A phenylalanine on one helix of the target, the Campylobacter UDP-4-amino-4,6-dideoxy-beta-L-AltNAc O-acetyltransferase, marked the place where the helix and sheet of a 92-residue minibinder converged. All structures and binding effects described here were predicted by computation, and none was measured.

Target sequence: MIRLINFTELTKEQKMMVFDWRNDERVAKFMRSKNITLKEHLKFIDSLKSASDRLYFLVEENGEFIGVIDFINISDEECEFGLYANPNLKNQGAKLMQIIINYAFSELKVFRLNSCAYNFNEKAIALYEKLTLKFMTKMSYLRL

Starting binder sequence: MSRRELRRRLRRVLRRIARRYRRALRAYRRAPPGSRLWLRVTFINPDGTPGPVYRVRELRDDDGIELRAETPDELPDLDGKDPSVIVTIEQE

Predicted complex (target, then binder):
Amino acid sequence: MIRLINFTELTKEQKMMVFDWRNDERVAKFMRSKNITLKEHLKFIDSLKSASDRLYFLVEENGEFIGVIDFINISDEECEFGLYANPNLKNQGAKLMQIIINYAFSELKVFRLNSCAYNFNEKAIALYEKLTLKFMTKMSYLRL
Amino acid sequence: MSRRELRRRLRRVLRRIARRYRRALRAYRRAPPGSRLWLRVTFINPDGTPGPVYRVRELRDDDGIELRAETPDELPDLDGKDPSVIVTIEQE
């Protein structure tokens, strides 16, 4: 059972959990800004209440919080996506990507789902297949 | 690099990109009848502008790909540099 919890509906405990994930070294090392303050985190969550072109979700699977997914620059035709997994779990990136694809095409009903720009090279492509989280975290976590 | 060798390397790069998304794309089962998911790969020039564009999908369980060049007169520079790309998942 997959449940998507909108960031605008997070409990206080869930806001703190996501903040801790975002600042965990295993996640933060791939972010544009490595660390954020709690004030910045809460301000960002509040800003989503009035945003019509952005959606952020905490993802729960079978009672376990497995990660965060997001959609930005949402229009009728396309959106961009991002994600980061719960750093205390292994191998959630592919599942989070599956959830992103399903939501974008079935719920948002866009025709195109864009990644952020990043370097893909021949030598690193096989590595990126094994490090799905690294690809997604490098490109997606904060667009402030 | 010869043009033949460049095309072979391009196909190898695009196949690796397509394989990266294989599990996630195969899990998408709500596609309308007759529709398909494609990967649109845009190579990024060194100055940050969009470069050559290809549409790619993986054929069945073999290593084959279906490939369309959307900018057929342009080829990416695969000599000695790691390419930067934007990957778009499109529902046809």
């Amino acid at each position: 059972m997959i449940r998507l919890i909108n960031f605008t509906e997070l409990t206080k405990e869930q806001k703190m959990m996501v903040f801790d994930w975002r600042n965990d070294e295993r996640v933060a090392k791939f972010m544009r800004s490595k660390n954020i303050t709690l004030k910045e985190h809460l301000k960002f969550i509040d800003s989503l209440k009035s945003a019509s072109d952005r959606l952020y979700f905490l993802v729960e699977e079978n009672g376990e919080f497995i990660g965060v997914i997001d959609f930005i620059n949402i229009s009728d035709e396309e959106c961009e996506f991002g994600l980061y997994a719960n750093p205390n779990l292994k191998n959630q990136g592919a599942k989070l990507m599956q959830i992103i694809i399903n939501y974008a095409f079935s719920e948002l009903k866009v025709f195109r789902l864009n990644s952020c720009a990043y370097n893909f090279n021949e030598k690193a492509i096989a590595l990126y297949e094994k490090l799905t989280l690294k690809f997604m975290t490098k490109m997606s976590y904060l667009r402030l | 690099m010869s043009r033949r060798e460049l095309r072979r390397r391009l196909r190898r790069v695009l196949r690796r990109i397509a394989r990266r998304y294989r599990r996630a794309l195969r899990a998408y089962r709500r596609a309308p009848p007759g529709s398909r998911l494609w990967l649109r790969v845009t190579f990024i020039n060194p100055d940050g502008t969009p470069g050559p564009v290809y549409r790619v999908r993986e054929l069945r369980d073999d290593d084959g790909i279906e490939l369309r060049a959307e900018t057929p007169d342009e080829l990416p520079d695969l000599d000695g540099k790691d390419p930067s790309v934007i990957v778009t998942i499109e529902q046809e």

That residue, Phe105, formed a nonpolar patch with target Ile101 and Leu113. The binder's first helix lay across the target's helices, while its fourth strand made backbone hydrogen bonds along the target from Phe111 to Phe120. Each mutant was made from, and compared with, the best design so far, called the template, which was initially the starting binder.

The first mutant changed Tyr28 to Leu in the binder's first helix, where the tyrosine rested against target Ile101, Asn102 and Phe105. The predicted effect on binding was detrimental. The mutant could not be placed reliably on the target, but the smaller leucine probably covered less of the patch than the aromatic ring had.

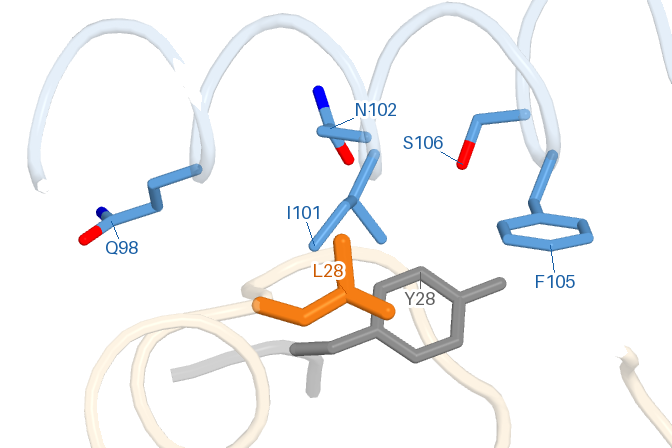
Tyr28 to Leu, with the old side chain in gray, the new one in orange, and target residues including Ile101, Asn102 and Phe105 in blue. In every panel, a dashed line is a polar contact in that particular model; only those that persist from model to model count as bonds in the text.

Ile89 to Thr altered a fourth-strand residue that touched target Ile101, Phe105 and Leu113 and paired with the backbone of Leu113. This variant showed poorer predicted binding. Its position on the target was uncertain. Threonine keeps the branching that suits a strand, so the likely cost was a smaller, more polar side chain in nonpolar surroundings.

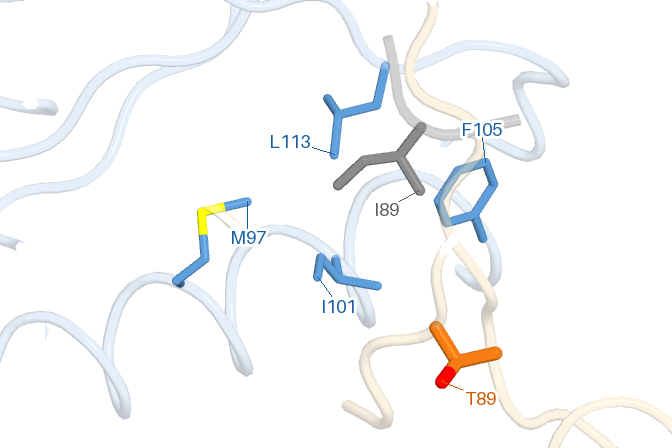
Ile89 to Thr, beside target Met97, Ile101, Phe105 and Leu113.

In the binder's first helix, Ala24 to Asp replaced a methyl group lying against target Met97 and Gln98. The edit lowered the computed affinity. No dependable arrangement of the complex emerged, although a close approach between helices would plausibly leave little room for a larger side chain, particularly a charged one.

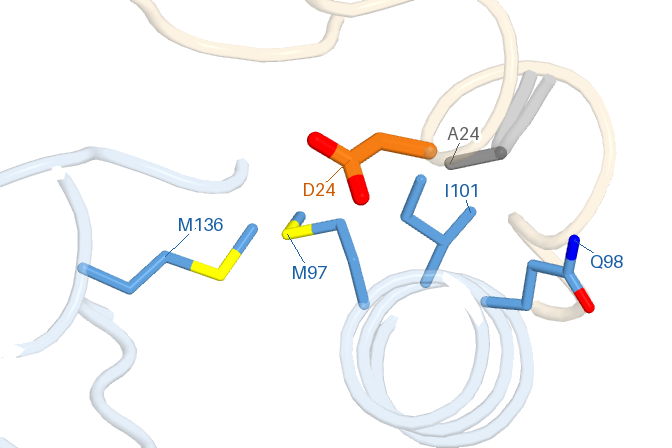
Ala24 to Asp, with target Met97, Gln98, Ile101 and Met136.

Ile89 to Glu returned to the binder position facing target Ile101, Phe105 and Leu113. Versus the template, this mutant was predicted to bind worse. Its contacts could not be assigned. A carboxylate is costly to remove from water, and these nonpolar neighbors presumably offered nothing in exchange.

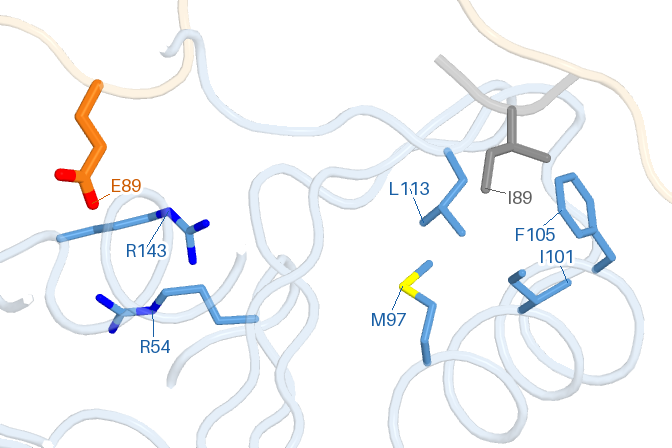
Ile89 to Glu, among target residues including Ile101, Phe105 and Leu113.

Asp82 to Pro fell in the loop before the binder's fourth strand, where the aspartate touched target Asn121 and formed a hydrogen bond with it. The modelled effect on binding was unfavorable. The bound geometry was unresolved. Proline has no polar side-chain group and restricts the backbone, and either property might have disturbed the entry into the strand.

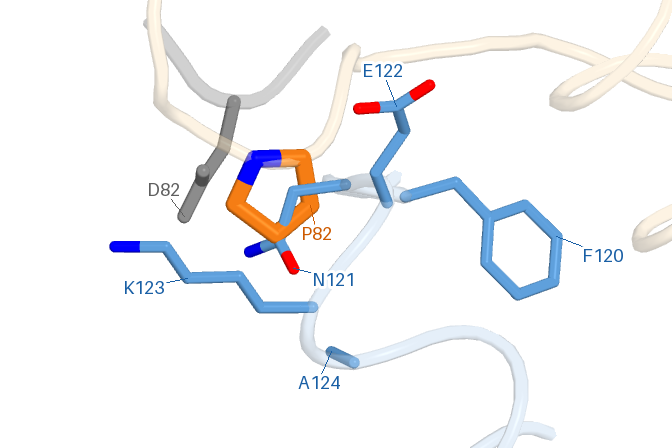
Asp82 to Pro, near target Phe120, Asn121 and Glu122.

Val85 to Trp enlarged a binder strand residue whose backbone was hydrogen-bonded to that of target Tyr118. The variant showed weaker computed binding. It lacked a well-defined placement, so it could only be inferred that the bulky double ring fitted poorly beside the paired strands in this template.

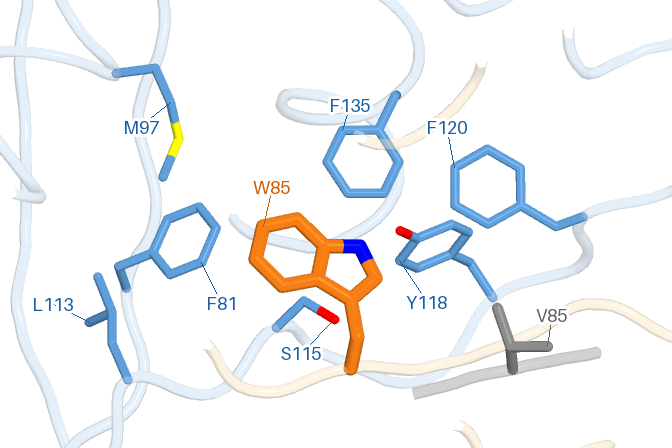
Val85 to Trp, with target residues including Tyr118, Phe120 and Phe135.

Ala24 to Leu put a larger nonpolar group at the binder's contact with target Met97 and Gln98. This reduced the predicted affinity. The model gave no trustworthy contacts for the leucine. Since a charged and a nonpolar replacement had both fared worse than alanine, size seemed the likeliest shared problem.

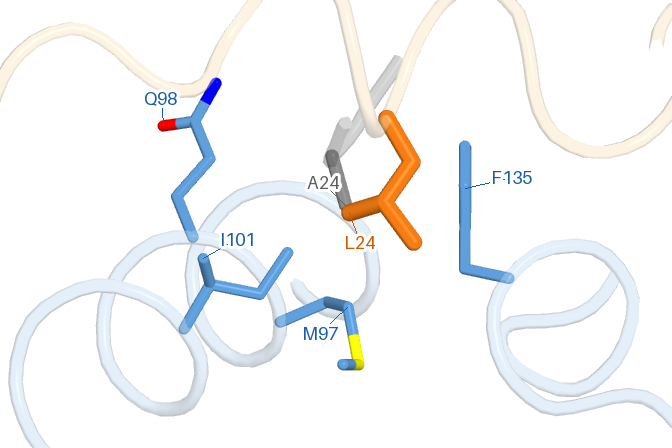
Ala24 to Leu, beside target Met97, Gln98, Ile101 and Phe135.

Ile17 to Tyr changed a residue of the binder's first helix that had no consistent contact with the target. Compared with the template, the mutant was expected to bind worse. Its docking was uncertain, and the contacts did not explain the result.

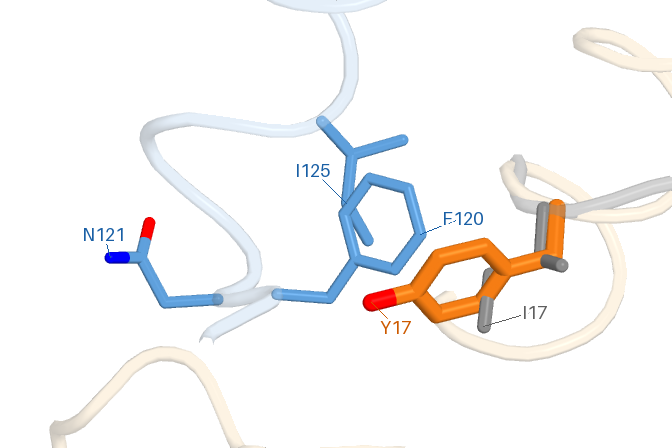
Ile17 to Tyr, shown with target Phe120, Asn121 and Ile125.

Thr88 to Ile edited the binder's fourth strand, where the threonine lay against target Arg112 and hydrogen-bonded to Asn114. The effect on predicted binding was detrimental. No reliable complex was obtained. Both side chains favor strands, which pointed to the missing hydroxyl, or to added bulk among polar neighbors, as a possible cause.

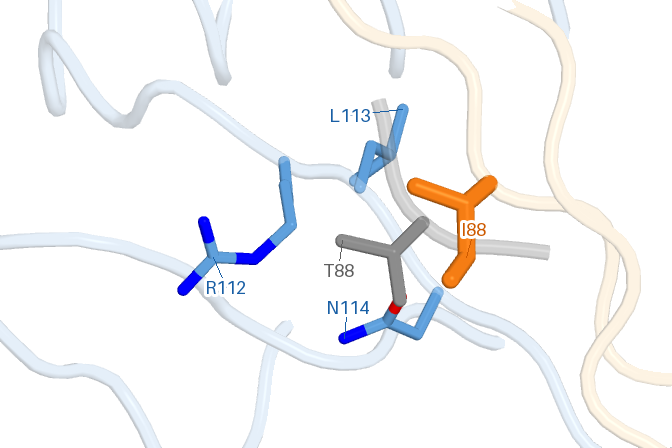
Thr88 to Ile, opposite target Arg112, Leu113 and Asn114.

Ile89 to Leu moved a branch within the binder side chain that met target Ile101, Phe105 and Leu113. The variant showed poorer modelled binding. Where it sat on the target remained unclear. Because size and nonpolar character were preserved, the result suggested that the shape of isoleucine, or its preference for strands, also mattered.

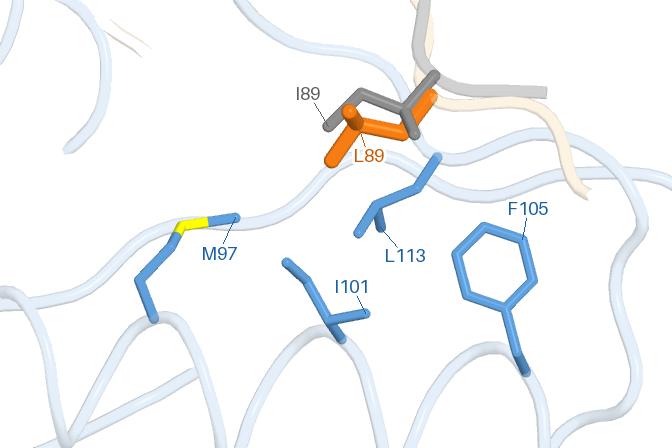
Ile89 to Leu, facing target Met97, Ile101, Phe105 and Leu113.

Ile89 to Trp presented a large aromatic group to the same target patch. The edit decreased the expected affinity. The tryptophan's contacts could not be established, but crowding was plausible. Isoleucine had now outranked smaller, charged, isomeric and larger replacements, consistent with a closely fitted site.

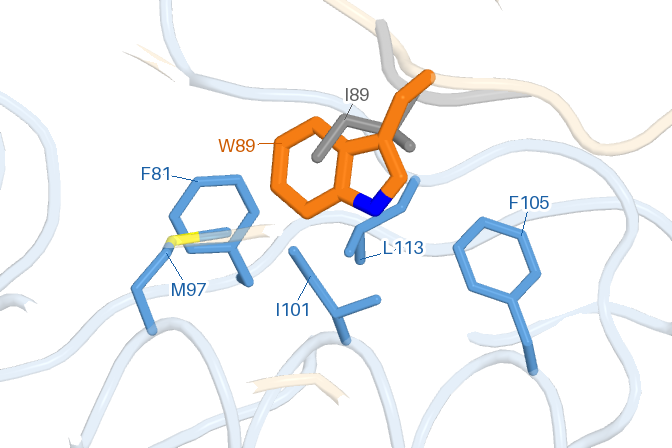
Ile89 to Trp, with target Phe81, Met97, Ile101, Phe105 and Leu113.

Pro83 to Asp altered the start of the binder's fourth strand, where proline leaned on target Phe120 and shared a backbone hydrogen bond with it. Versus the template, still the starting binder, this mutant was computed to bind worse. It had no settled binding mode. A small, charged side chain was probably a poor partner for the phenyl ring.

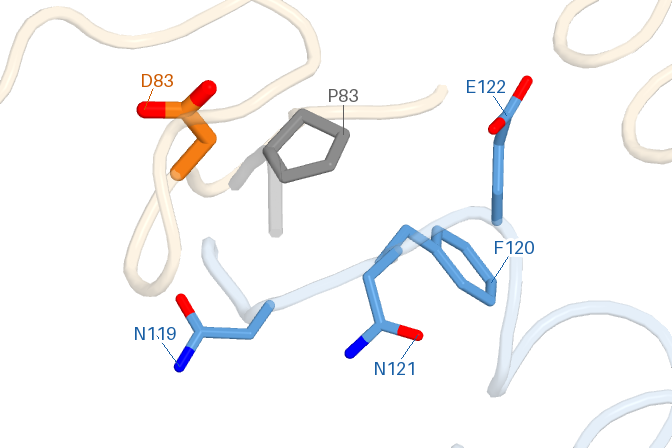
Pro83 to Asp, near target Asn119, Phe120, Asn121 and Glu122.

Pro83 to Phe placed an aromatic ring at that same contact with target Phe120. The predicted effect on binding was strongly favorable, and the mutant became the template. Binder Phe83 kept the backbone hydrogen bond, lay against Phe120 and also reached target Ile125. Elsewhere, binder Arg16 gained contact with target Tyr128, and binder Arg20 with target Thr132. The salt bridge from binder Arg12 to target Glu122 was lost, as was the hydrogen bond from binder Asp82 to target Asn121. Broader nonpolar packing, which neither proline nor aspartate could supply, probably outweighed those losses.

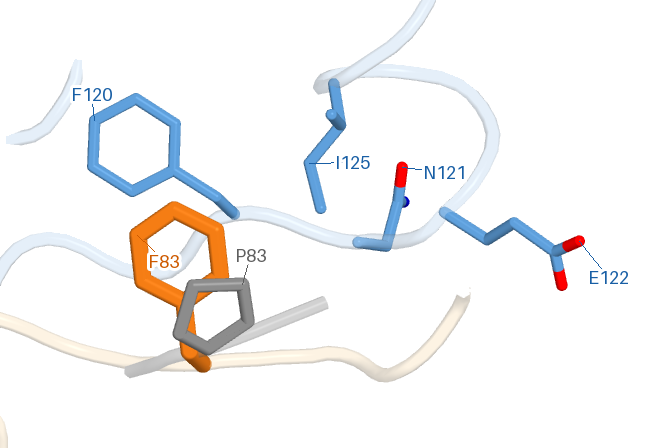
Pro83 to Phe, near target Phe120, Asn121, Glu122 and Ile125.

Val85 to Phe was made in the template carrying Phe83, where the valine paired with the backbone of target Tyr118 and also touched Tyr118 and Phe120. The variant showed better predicted binding and was carried forward. Phe85 retained the same partners, while binder Arg23 gained contact with target Ala94 and binder Tyr21 lost contact with target Phe135. A phenyl ring may have matched the aromatic neighbors more fully than valine, without the bulk of tryptophan. However, tryptophan had been tested with proline at binder position 83, so ring size was not the only difference between those mutants.

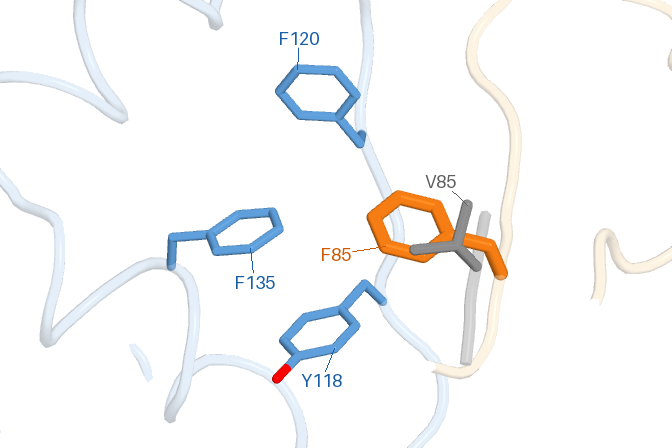
Val85 to Phe, beside target Tyr118, Phe120 and Phe135.

Pro32 to Asn changed a binder loop residue that made no sustained contact with the target. The edit raised the computed affinity and joined Phe83 and Phe85 in the template. Asn32 only grazed target Asn102, and binder Gln91 gained packing against target Phe111. These small changes did not clearly account for the gain, although removing proline may have let the loop settle differently.

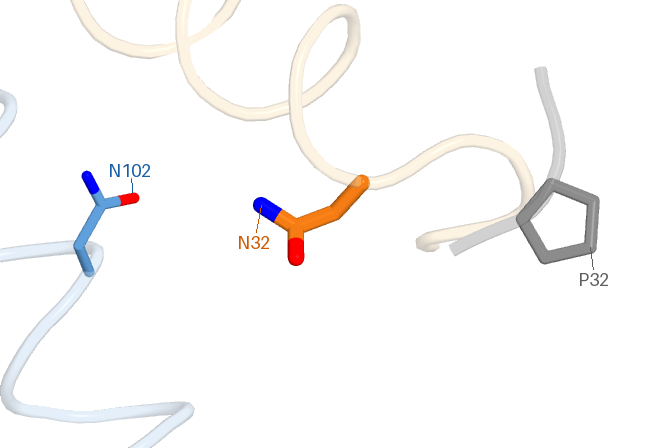
Pro32 to Asn, shown with target Asn102.

Tyr28 to Leu was then made in this updated template, where the binder's tyrosine still met target Ile101, Asn102 and Phe105. Against the template, the mutant was predicted to bind far worse, and the tyrosine was retained. Leucine remained in contact with Ile101 and Asn102 but no longer reached Phe105. This suggested that contact between the aromatic rings was important, in agreement with the earlier outcome of the same edit.

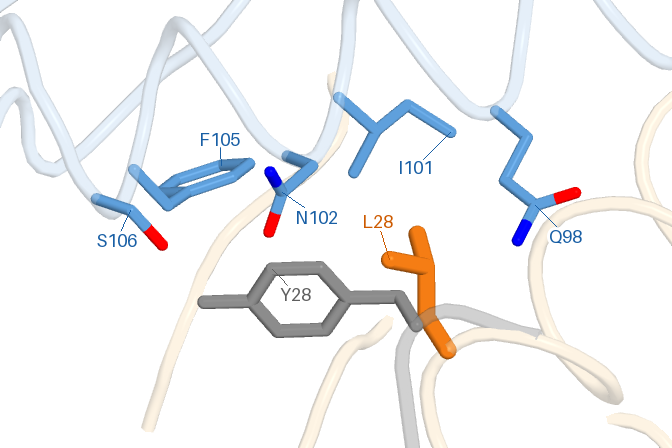
Tyr28 to Leu, with target Gln98, Ile101, Asn102, Phe105 and Ser106.

The best design overall combined Pro32 to Asn, Pro83 to Phe and Val85 to Phe. It ranked far above the starting binder in predicted binding, and its interface was modelled with confidence.

Final binder sequence: MSRRELRRRLRRVLRRIARRYRRALRAYRRANPGSRLWLRVTFINPDGTPGPVYRVRELRDDDGIELRAETPDELPDLDGKDFSFIVTIEQE

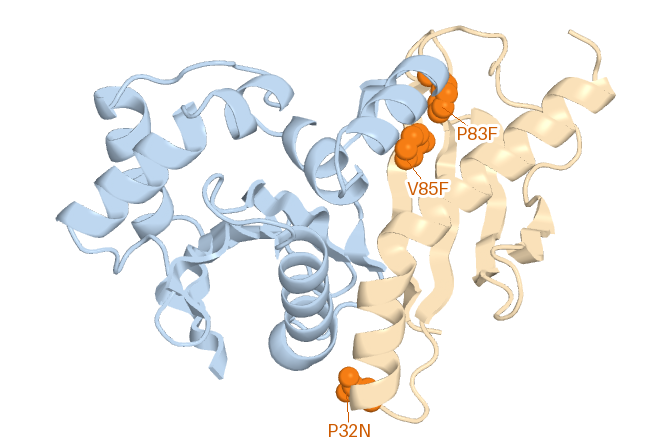
The final complex, with the target in pale blue, the binder in pale orange and the side chains that differ from the start as orange spheres.

Taken together, the predictions favored a binder strand paired along target Phe111 to Phe120, with side chains matched to each part of that edge. These were phenylalanines at binder positions 83 and 85 for the region of target Tyr118 and Phe120, a hydrogen-bonding threonine at 88 for target Asn114, and isoleucine at 89 for target Ile101, Phe105 and Leu113. On the binder helix, they favored a small alanine at 24 and, at 28, a tyrosine long enough to reach target Phe105. Isoleucine at binder position 17 and asparagine at 32 were preferred for less evident reasons. The predictions argued against charge at binder positions 24, 83 and 89, added bulk at 24, proline at 82, isoleucine at 88 and leucine at 28 or 89, as well as tryptophan at 89 and, at least in the starting binder, at 85.